Nanobody recognition of a Kaiserbacteria polysaccharide deacetylase

The target is a polysaccharide deacetylase from Candidatus Kaiserbacteria, possibly a single domain of it: MNSKGNYPNPKNSIKMIGSGKPAHLFGGKIPVTFGATYGFRAYTDSQSLSSGEVGFYIDEYDQGGNWISGKWLGGFTNKNVIDKAYAFTPTLESVKSIALQVYMTASSRGHVFIDNIEFFSR

The starting binder is a nanobody, numbered sequentially along its chain: QVQLQESGGGLVQPGGSLRLSCAASGSIPIHGIMGWYRQTPGNQRELVATISFVDRTYYADSLKGRFTISRENAENTVYLQMNSLKPEDTAIYYCKYSNNSVNSPDYEYWGQGTQVTVSS

Here is the predicted structure of the unmutated complex.
């Protein structure tokens, strides 16, 4: 299963810039089935991150589109370049859709590039 | 080991307000979900509100508009602002932490609770 909705254009990287306030990039909702395993892959360049954290979160929504839970996939607090896949399963049976969030903490300074975001099922 | 300490409970008249606080200490995993639950005698704990590390919030439907959950930017304290209190809100209020991360087993921790009494 390929990326859906408002995920970044693969021709351009996302740049997340530390500003002293939290920063969010929200992906589109993707339907999921409880008990199935899903994945997210991204190339992340945090070599210009001087403090704080940038990472990936799965927002989880019920049938009515209400946020009910979420999962932290992982983050970067140090300078690194990594191409990594993250696997997860929905937290609760009532989770009917998910969306990727890229989150940058208020304490973050510098910037992070994120590229080649792909969603898949197994 | 994580410890959660609630404060701010007490006796209040109907229509009044209280602000509950929950301070987390120890080596808390910062990426989890914190929340408030309440319990009356003979009943299960019921969800009041939750807030995630990334500032997503959820409220029980019956409490929307009267209660507001928030957290400090330093991320080890959460608050529950309770307005327009009714006798039905009388309960023990518990703070909960849930470690919702793909990189570690799920854990949850509960505080000892703080009594809120709304006297008619």
């Amino acid at each position: 299963m390929n990326s859906k909705g408002n995920y970044p254009n693969p021709k351009n990287s996302i740049k997340m810039i530390g500003s002293g306030k939290p920063a969010h990039l929200f992906g589109g909702k993707i339907p999921v089935t409880f008990g199935a395993t899903y994945g997210f892959r991204a190339y992340t360049d945090s070599q210009s991150l001087s403090s704080g954290e940038v990472g990936f979160y799965i927002d989880e929504y019920d049938q009515g589109g209400n946020w009910i839970s979420g999962k932290w996939l992982g983050g970067f607090t140090n300078k690194n370049v990594i191409d990594k896949a993250y696997a997860f399963t929905p937290t609760l049976e009532s989770v009917k859709s998910i969306a990727l969030q890229v989150y940058m903490t208020a304490s973050s300074r510098g910037h992070v590039f994120i590229d080649n975001i792909e969603f898949f099922s197994r | 080991q994580v410890q959660l300490q609630e404060s701010g409970g007490g006796l209040v008249q109907p229509g009044g307000s209280l602000r509950l606080s929950c301070a987390a200490s120890g080596s808390i995993p910062i990426h989890g979900i914190m929340g408030w639950y309440r319990q009356t005698p003979g009943n299960q704990r019921e969800l009041v509100a939750t807030i995630s590390f990334v500032d997503r919030t959820y409220y029980a439907d019956s409490l929307k508009g009267r209660f507001t959950i928030s957290r400090e930017n330093a991320e080890n304290t959460v608050y529950l602002q309770m307005n327009s209190l009714k006798p039905e809100d009388t309960a023990i209020y518990y703070c909960k932490y849930s470690n919702n991360s793909v990189n570690s087993p799920d854990y949850e921790y509960w505080g000892q609770g703080t009594q809120v009494t709304v006297s008619s």

All structures and binding effects described here are predicted by computation, and none has been measured.

The first design makes the edits R56->N in CDR2 and V102->A in CDR3. Binder R56 forms a salt bridge with target D59, hydrogen-bonds to Y61 and lies against F26 and W67, while binder V102 touches target K71, L73 and F88. Predicted affinity rises, and this design becomes the reference. N56 retains only the contact with W67, and A102 only a backbone hydrogen bond with target W72. These losses do not explain the gain, and neither edit can be credited alone.

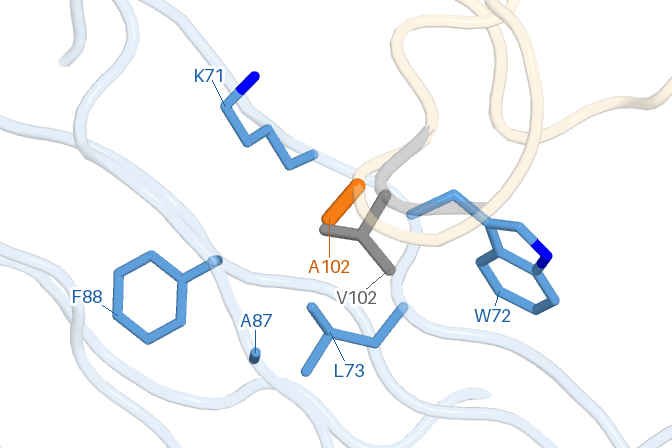
V102->A beside target K71, W72, L73 and F88, with the old side chain gray, the new one orange and target residues blue. Dashes in these pictures mark polar contacts in a single prediction; the description keeps to bonds found in a majority of the models.

The next design combines N56->R with S101->D. Binder N56 rests on target W67, and S101 grazes target W72. Predicted affinity rises again, making this the reference. The restored arginine recovers its contacts with target F26, D59 and Y61, while binder D101 brushes target K71 and W72. An arginine paired with a carboxylate is a plausible source of the gain, though an acid near K71 may also help.

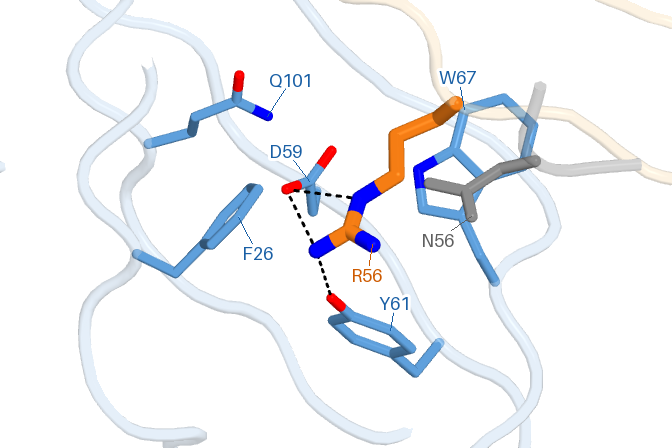
N56->R among target F26, D59, Y61 and W67.

P29->N in CDR1 is then paired with R56->N. Binder P29 has no lasting contact with the target, whereas R56 holds the salt bridge to target D59. Predicted affinity falls sharply, and no reliable binding pose emerges. Asparagine at 56 was tolerated earlier, which suggests that the proline helps shape CDR1, but the edits are not tested separately.

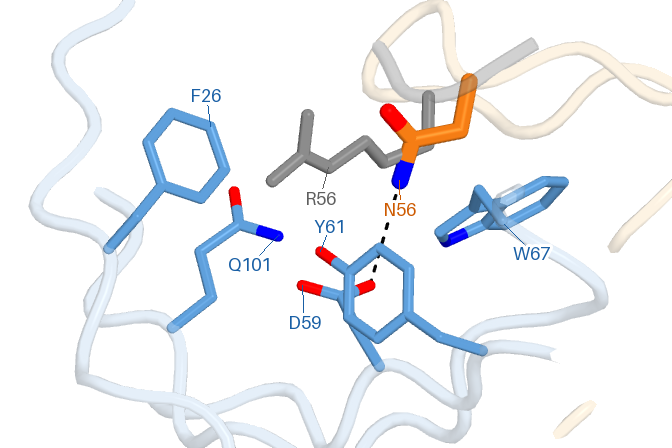
R56->N with target F26, D59, Y61 and W67.

Another design carries H31->F and V54->E. Binder H31 hydrogen-bonds to target E53 and W72, and V54 sits against target Y57, Q101 and Y103. The result is a fall in predicted affinity. F31 touches target W72 and Y103, but its ring cannot form the histidine's hydrogen bonds. Binder E54 bonds to target H24 and Q101, yet leaves the tyrosines and approaches the like charge of D59. Either the lost bonds or the repulsion could be responsible.

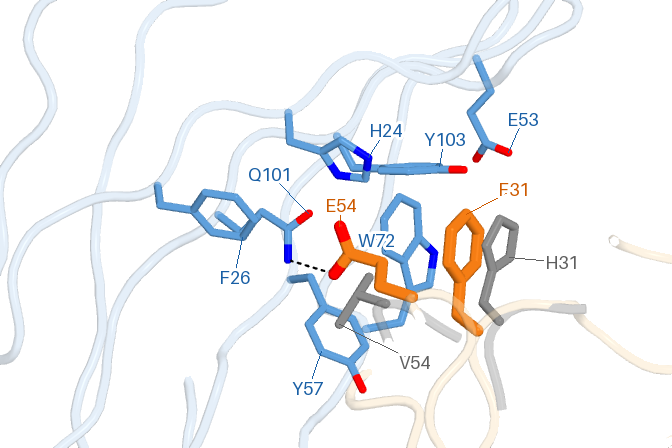
V54->E and H31->F near target H24, E53, Y57, W72, Q101 and Y103, with the old binder laid onto the new pose.

The edits F53->M and D106->N come next. Binder F53 lies on target W72, Y103 and T105, while D106 only skims target K71. Predicted affinity drops steeply, leaving no credible model of the complex. A flexible methionine may be a poor substitute for a flat ring among aromatic neighbours, although the loss of charge at 106 could contribute.

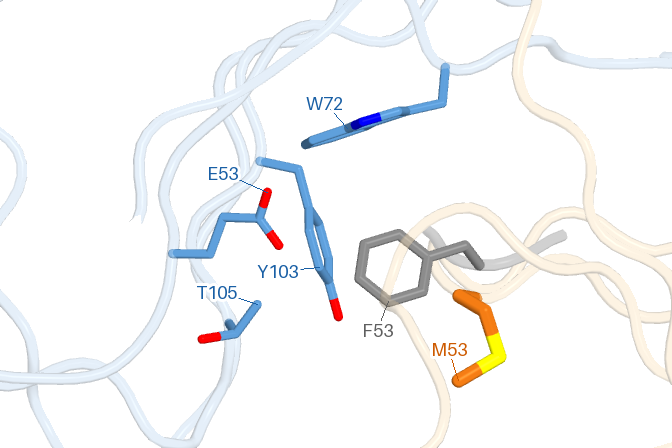
F53->M next to target W72, Y103 and T105.

N100->D changes a CDR3 residue that hydrogen-bonds to target S69 and to the backbones of G70 and W72. This design has lower predicted affinity. D100 keeps the backbone bond with W72, but trades S69 and G70 for a hydrogen bond to target Y57 and contact with K71. The asparagine amide can donate hydrogen bonds and a carboxylate cannot, which probably explains the rearrangement.

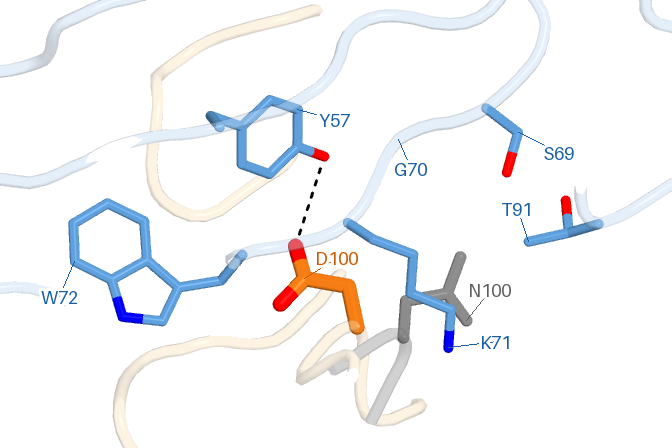
N100->D with target Y57, S69, G70, K71 and W72.

D106->P replaces a binder residue that barely reaches target K71. Predicted affinity falls. The proline makes no steady contact, and binder I33 and D55 lose their hold on target S69 and H24, respectively. The edit may remove a weak attraction to the lysine or constrain CDR3 unfavorably.

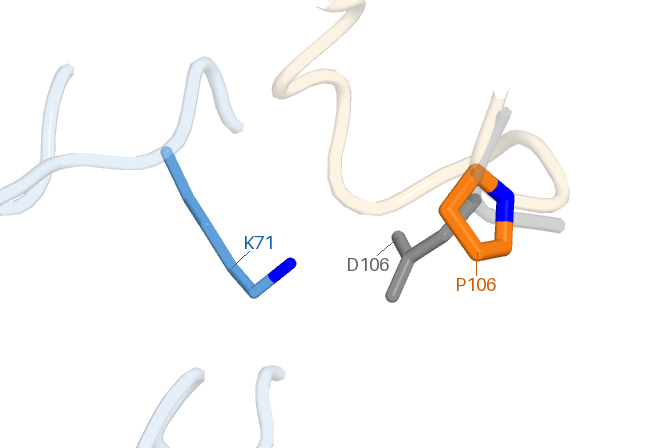
D106->P near target K71.

The following design makes the edit V54->T, where the binder's valine meets target Y57, Q101 and Y103. Predicted affinity rises, and the threonine is carried into the reference. T54 preserves those contacts and adds a hydrogen bond to Q101. Threonine has nearly the shape of valine, so it appears to satisfy a polar partner while still fitting against the tyrosines, without the length or charge of the earlier glutamate.

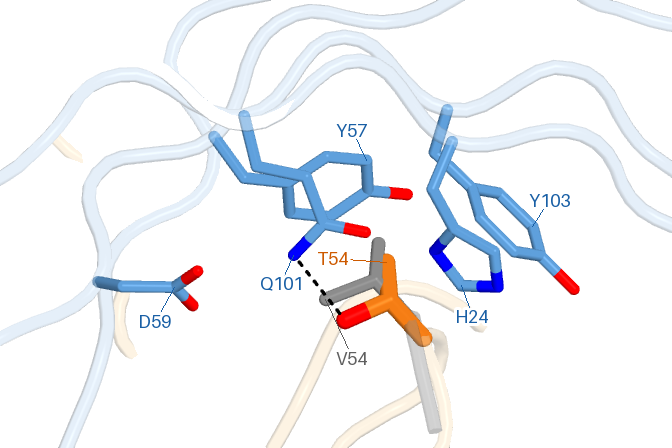
V54->T among target Y57, D59, Q101 and Y103.

S52->T adds a methyl group to a CDR2 residue that rests on target W67. There is a large fall in predicted affinity. T52 reaches target Y57 as well as W67, but binder H31 loses Y57, and binder I33 loses W67 and S69. The site seems too tight for a branched side chain, whose added contact comes at its neighbours' expense.

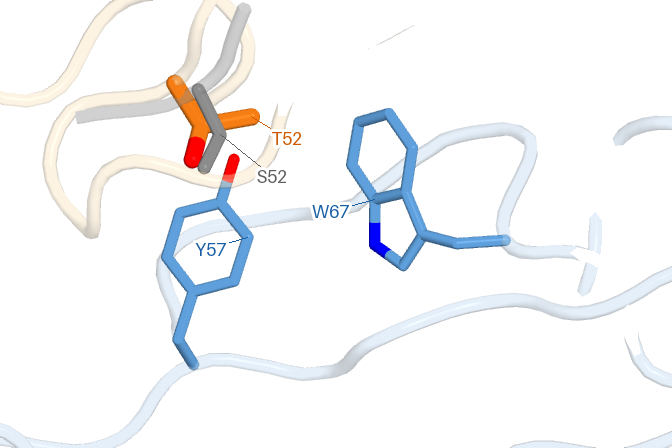
S52->T with target Y57 and W67.

Y58->H exchanges the binder ring that lies against target W67 and I68. Predicted affinity is essentially unchanged, so the reference keeps its tyrosine. H58 touches the same residues and adds a hydrogen bond to the W67 backbone. Either ring seems to cover this patch adequately, and the new bond may do little more than replace one with water.

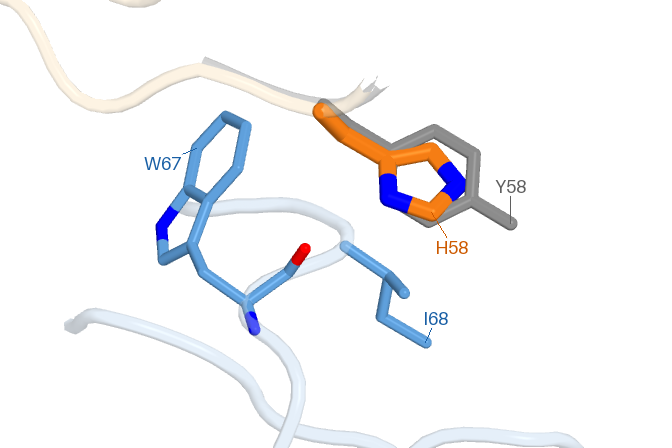
Y58->H against target W67 and I68.

N100->D is tried again, now in a binder containing T54. The asparagine still bonds to target S69 and the backbones of G70 and W72. Predicted affinity falls here too. The aspartate again gives up S69 and G70 for target Y57 and K71, and binder H31 and I33 lose some of their packing. The repetition supports a preference for the neutral amide, even with a lysine nearby.

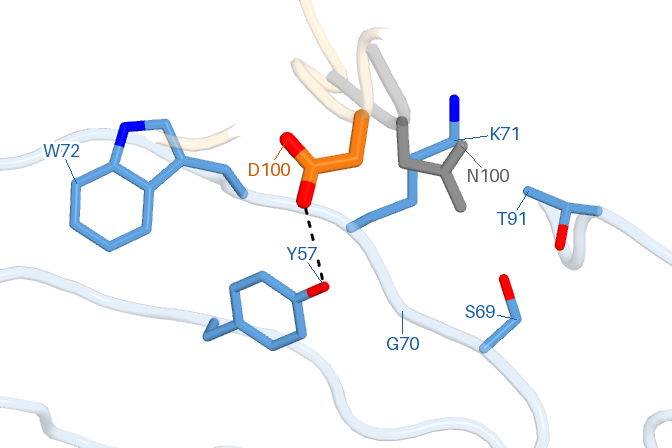
N100->D beside target Y57, S69, G70, K71 and W72.

The next design joins I33->D to R56->L. Binder I33, in CDR1, covers target W67, S69 and G70, and R56 engages target F26, D59, Y61 and W67. Predicted affinity plunges, and the binder finds no convincing pose. Aspartate puts a charge where a hydrocarbon was packed, and leucine cannot form the salt bridge. Both are plausible costs, and their shares are unknown.

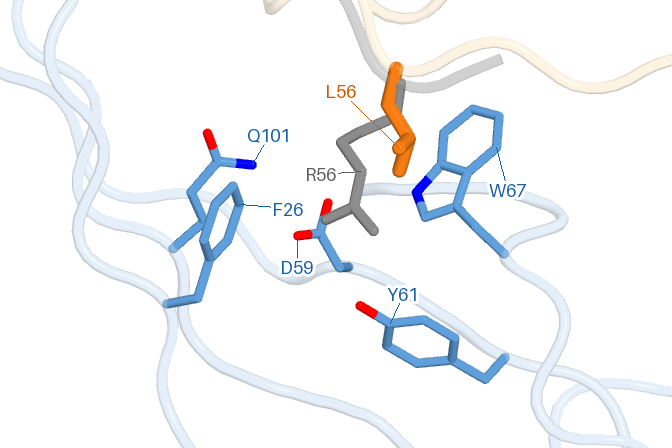
R56->L with target F26, D59, Y61 and W67, the variant laid onto the earlier design's pose.

I33->F places an aromatic ring at the same binder position, over target W67, S69 and G70. Predicted affinity falls a long way. F33 touches the same residues, but binder N100 loses its hydrogen bond to S69, and H31 no longer packs against target E53 and Y57. The larger side chain probably crowds its neighbours, so hydrophobic character alone seems insufficient.

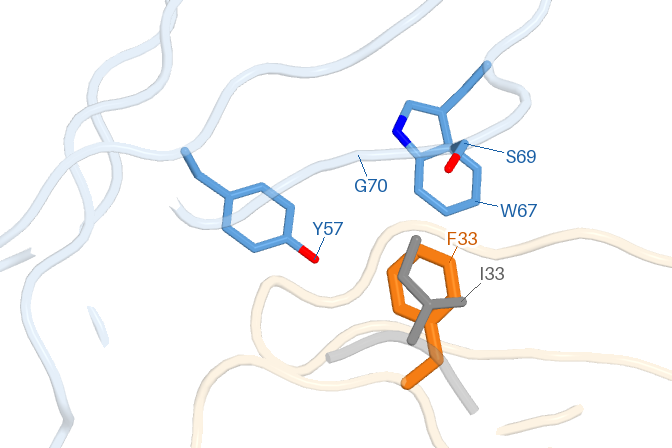
I33->F with target Y57, W67, S69 and G70.

F53->Y adds a hydroxyl to the binder ring, which in the current reference contacts target Y57, Y103 and T105. The design suffers a large loss of predicted affinity. Y53 stays on the target tyrosines but leaves T105, while binder D101 and A102 lose contact with target W72 and F88, respectively. The hydroxyl gains no hydrogen bond to the target and may shift the ring out of place.

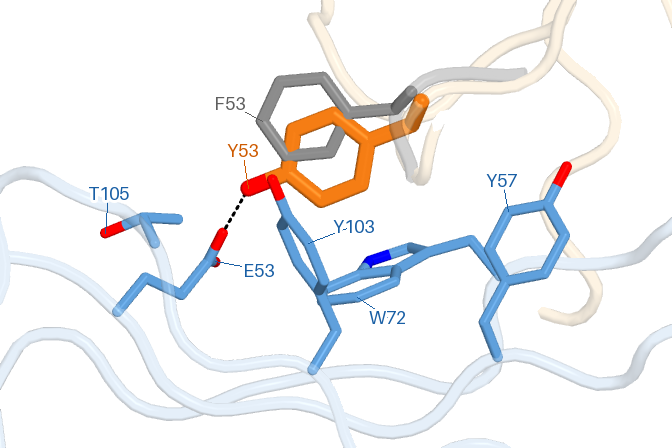
F53->Y among target Y57, W72, Y103 and T105.

F53->K puts a positive charge in place of the same binder ring, which touches target Y57, Y103 and T105. Predicted affinity again falls heavily, this time without a trustworthy pose. The nearby acid, target E53, apparently offers too little compensation. Taken with the tyrosine and methionine designs, this suggests a site suited to a flat, wholly nonpolar ring.

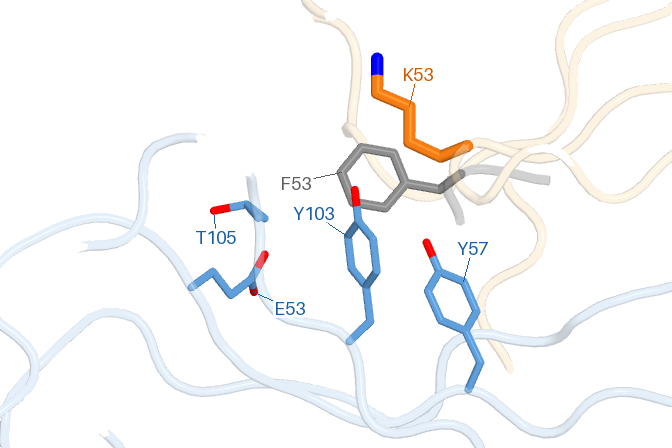
F53->K near target E53, Y57, Y103 and T105.

N103->Y alters a CDR3 residue that hydrogen-bonds to the backbone of target L73. Predicted affinity is much lower. The new tyrosine lies on L73 and bonds to the backbone of target A87, but the original bond disappears, as does the one between binder N100 and target S69. Fitting the large ring probably pulls CDR3 out of position.

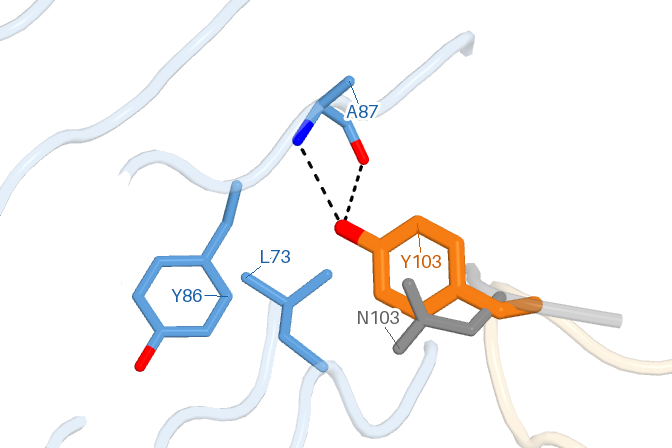
N103->Y in the binder, beside target L73, Y86 and A87.

H31->Y enlarges a binder residue that hydrogen-bonds to target E53 and packs against E53, Y57 and W72. Predicted affinity falls. Y31 keeps the bond and the contact with W72 but loses Y57, and binder F53 slips off target T105. Since the design containing F31 also fared worse, the compact histidine ring may simply fit best.

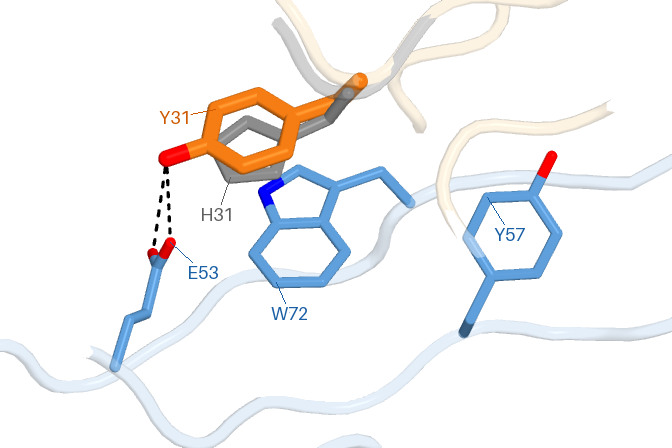
H31->Y with target E53, Y57 and W72.

I33->K is combined with N100->L. Binder I33 covers target W67, S69 and G70, and N100 bonds to S69 and the backbones of G70 and W72. The pair lowers predicted affinity. K33 hydrogen-bonds to S69 but abandons the isoleucine's packing. L100 touches G70 and keeps the backbone bond with W72, but cannot make the amide's bonds. Binder F53 also loses target Y103 and T105. Swapping the polar and nonpolar roles seems to suit this patch poorly, though neither edit is isolated.

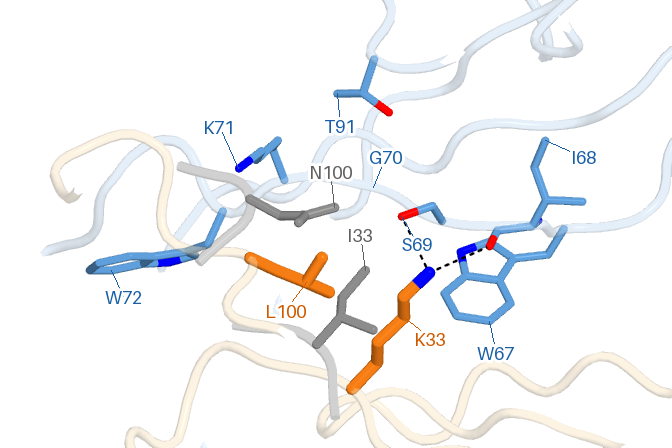
N100->L and I33->K along target W67, S69, G70, K71 and W72.

The best design overall carries V54->T, S101->D and V102->A. Its predicted affinity is far above that of the starting nanobody, and its interface is modelled with confidence. Its sequence is: QVQLQESGGGLVQPGGSLRLSCAASGSIPIHGIMGWYRQTPGNQRELVATISFTDRTYYADSLKGRFTISRENAENTVYLQMNSLKPEDTAIYYCKYSNNDANSPDYEYWGQGTQVTVSS

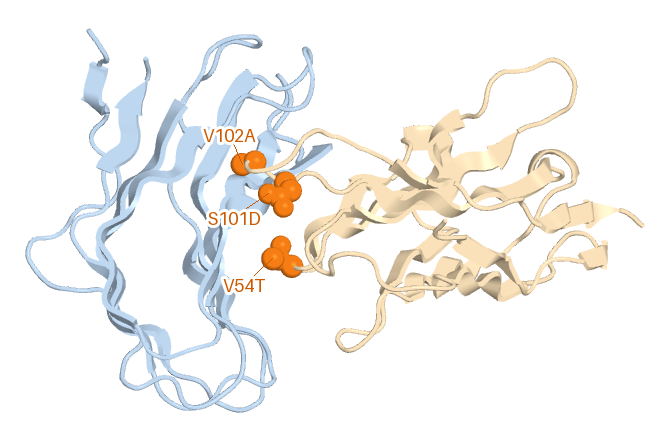
The whole final complex, with the target pale blue, the binder pale orange and side chains that differ from the start as orange spheres.

The predictions favor a binder that fits closely against the target's exposed aromatic residues and satisfies the polar groups between them. In CDR2, they favor phenylalanine at 53 against target Y57, Y103 and T105, threonine at 54 to bond with Q101, and a small serine at 52 beside W67. Arginine at 56 pairs with target D59 and Y61, although one improved design does without it. Tyrosine and histidine serve about equally at 58. In CDR1, the preferred residues are histidine at 31, bonded to target E53, and isoleucine at 33, over W67, S69 and G70.

In CDR3, the predictions favor asparagines at 100 and 103, which bond to the target stretch from S69 to L73, together with the backbone bonds from binder 100 and 102 to target W72. D101 and A102 belong to the best design, but neither is tested alone. Binder P29 and D106 appear worth keeping despite little direct contact. The changes to avoid are added bulk at 31, 33, 52 or 103, a hydroxyl or charge at 53, an acid at 100, and probably a charge at 33 or an acid at 54. On this surface, a new contact seldom raises predicted affinity if it displaces those around it.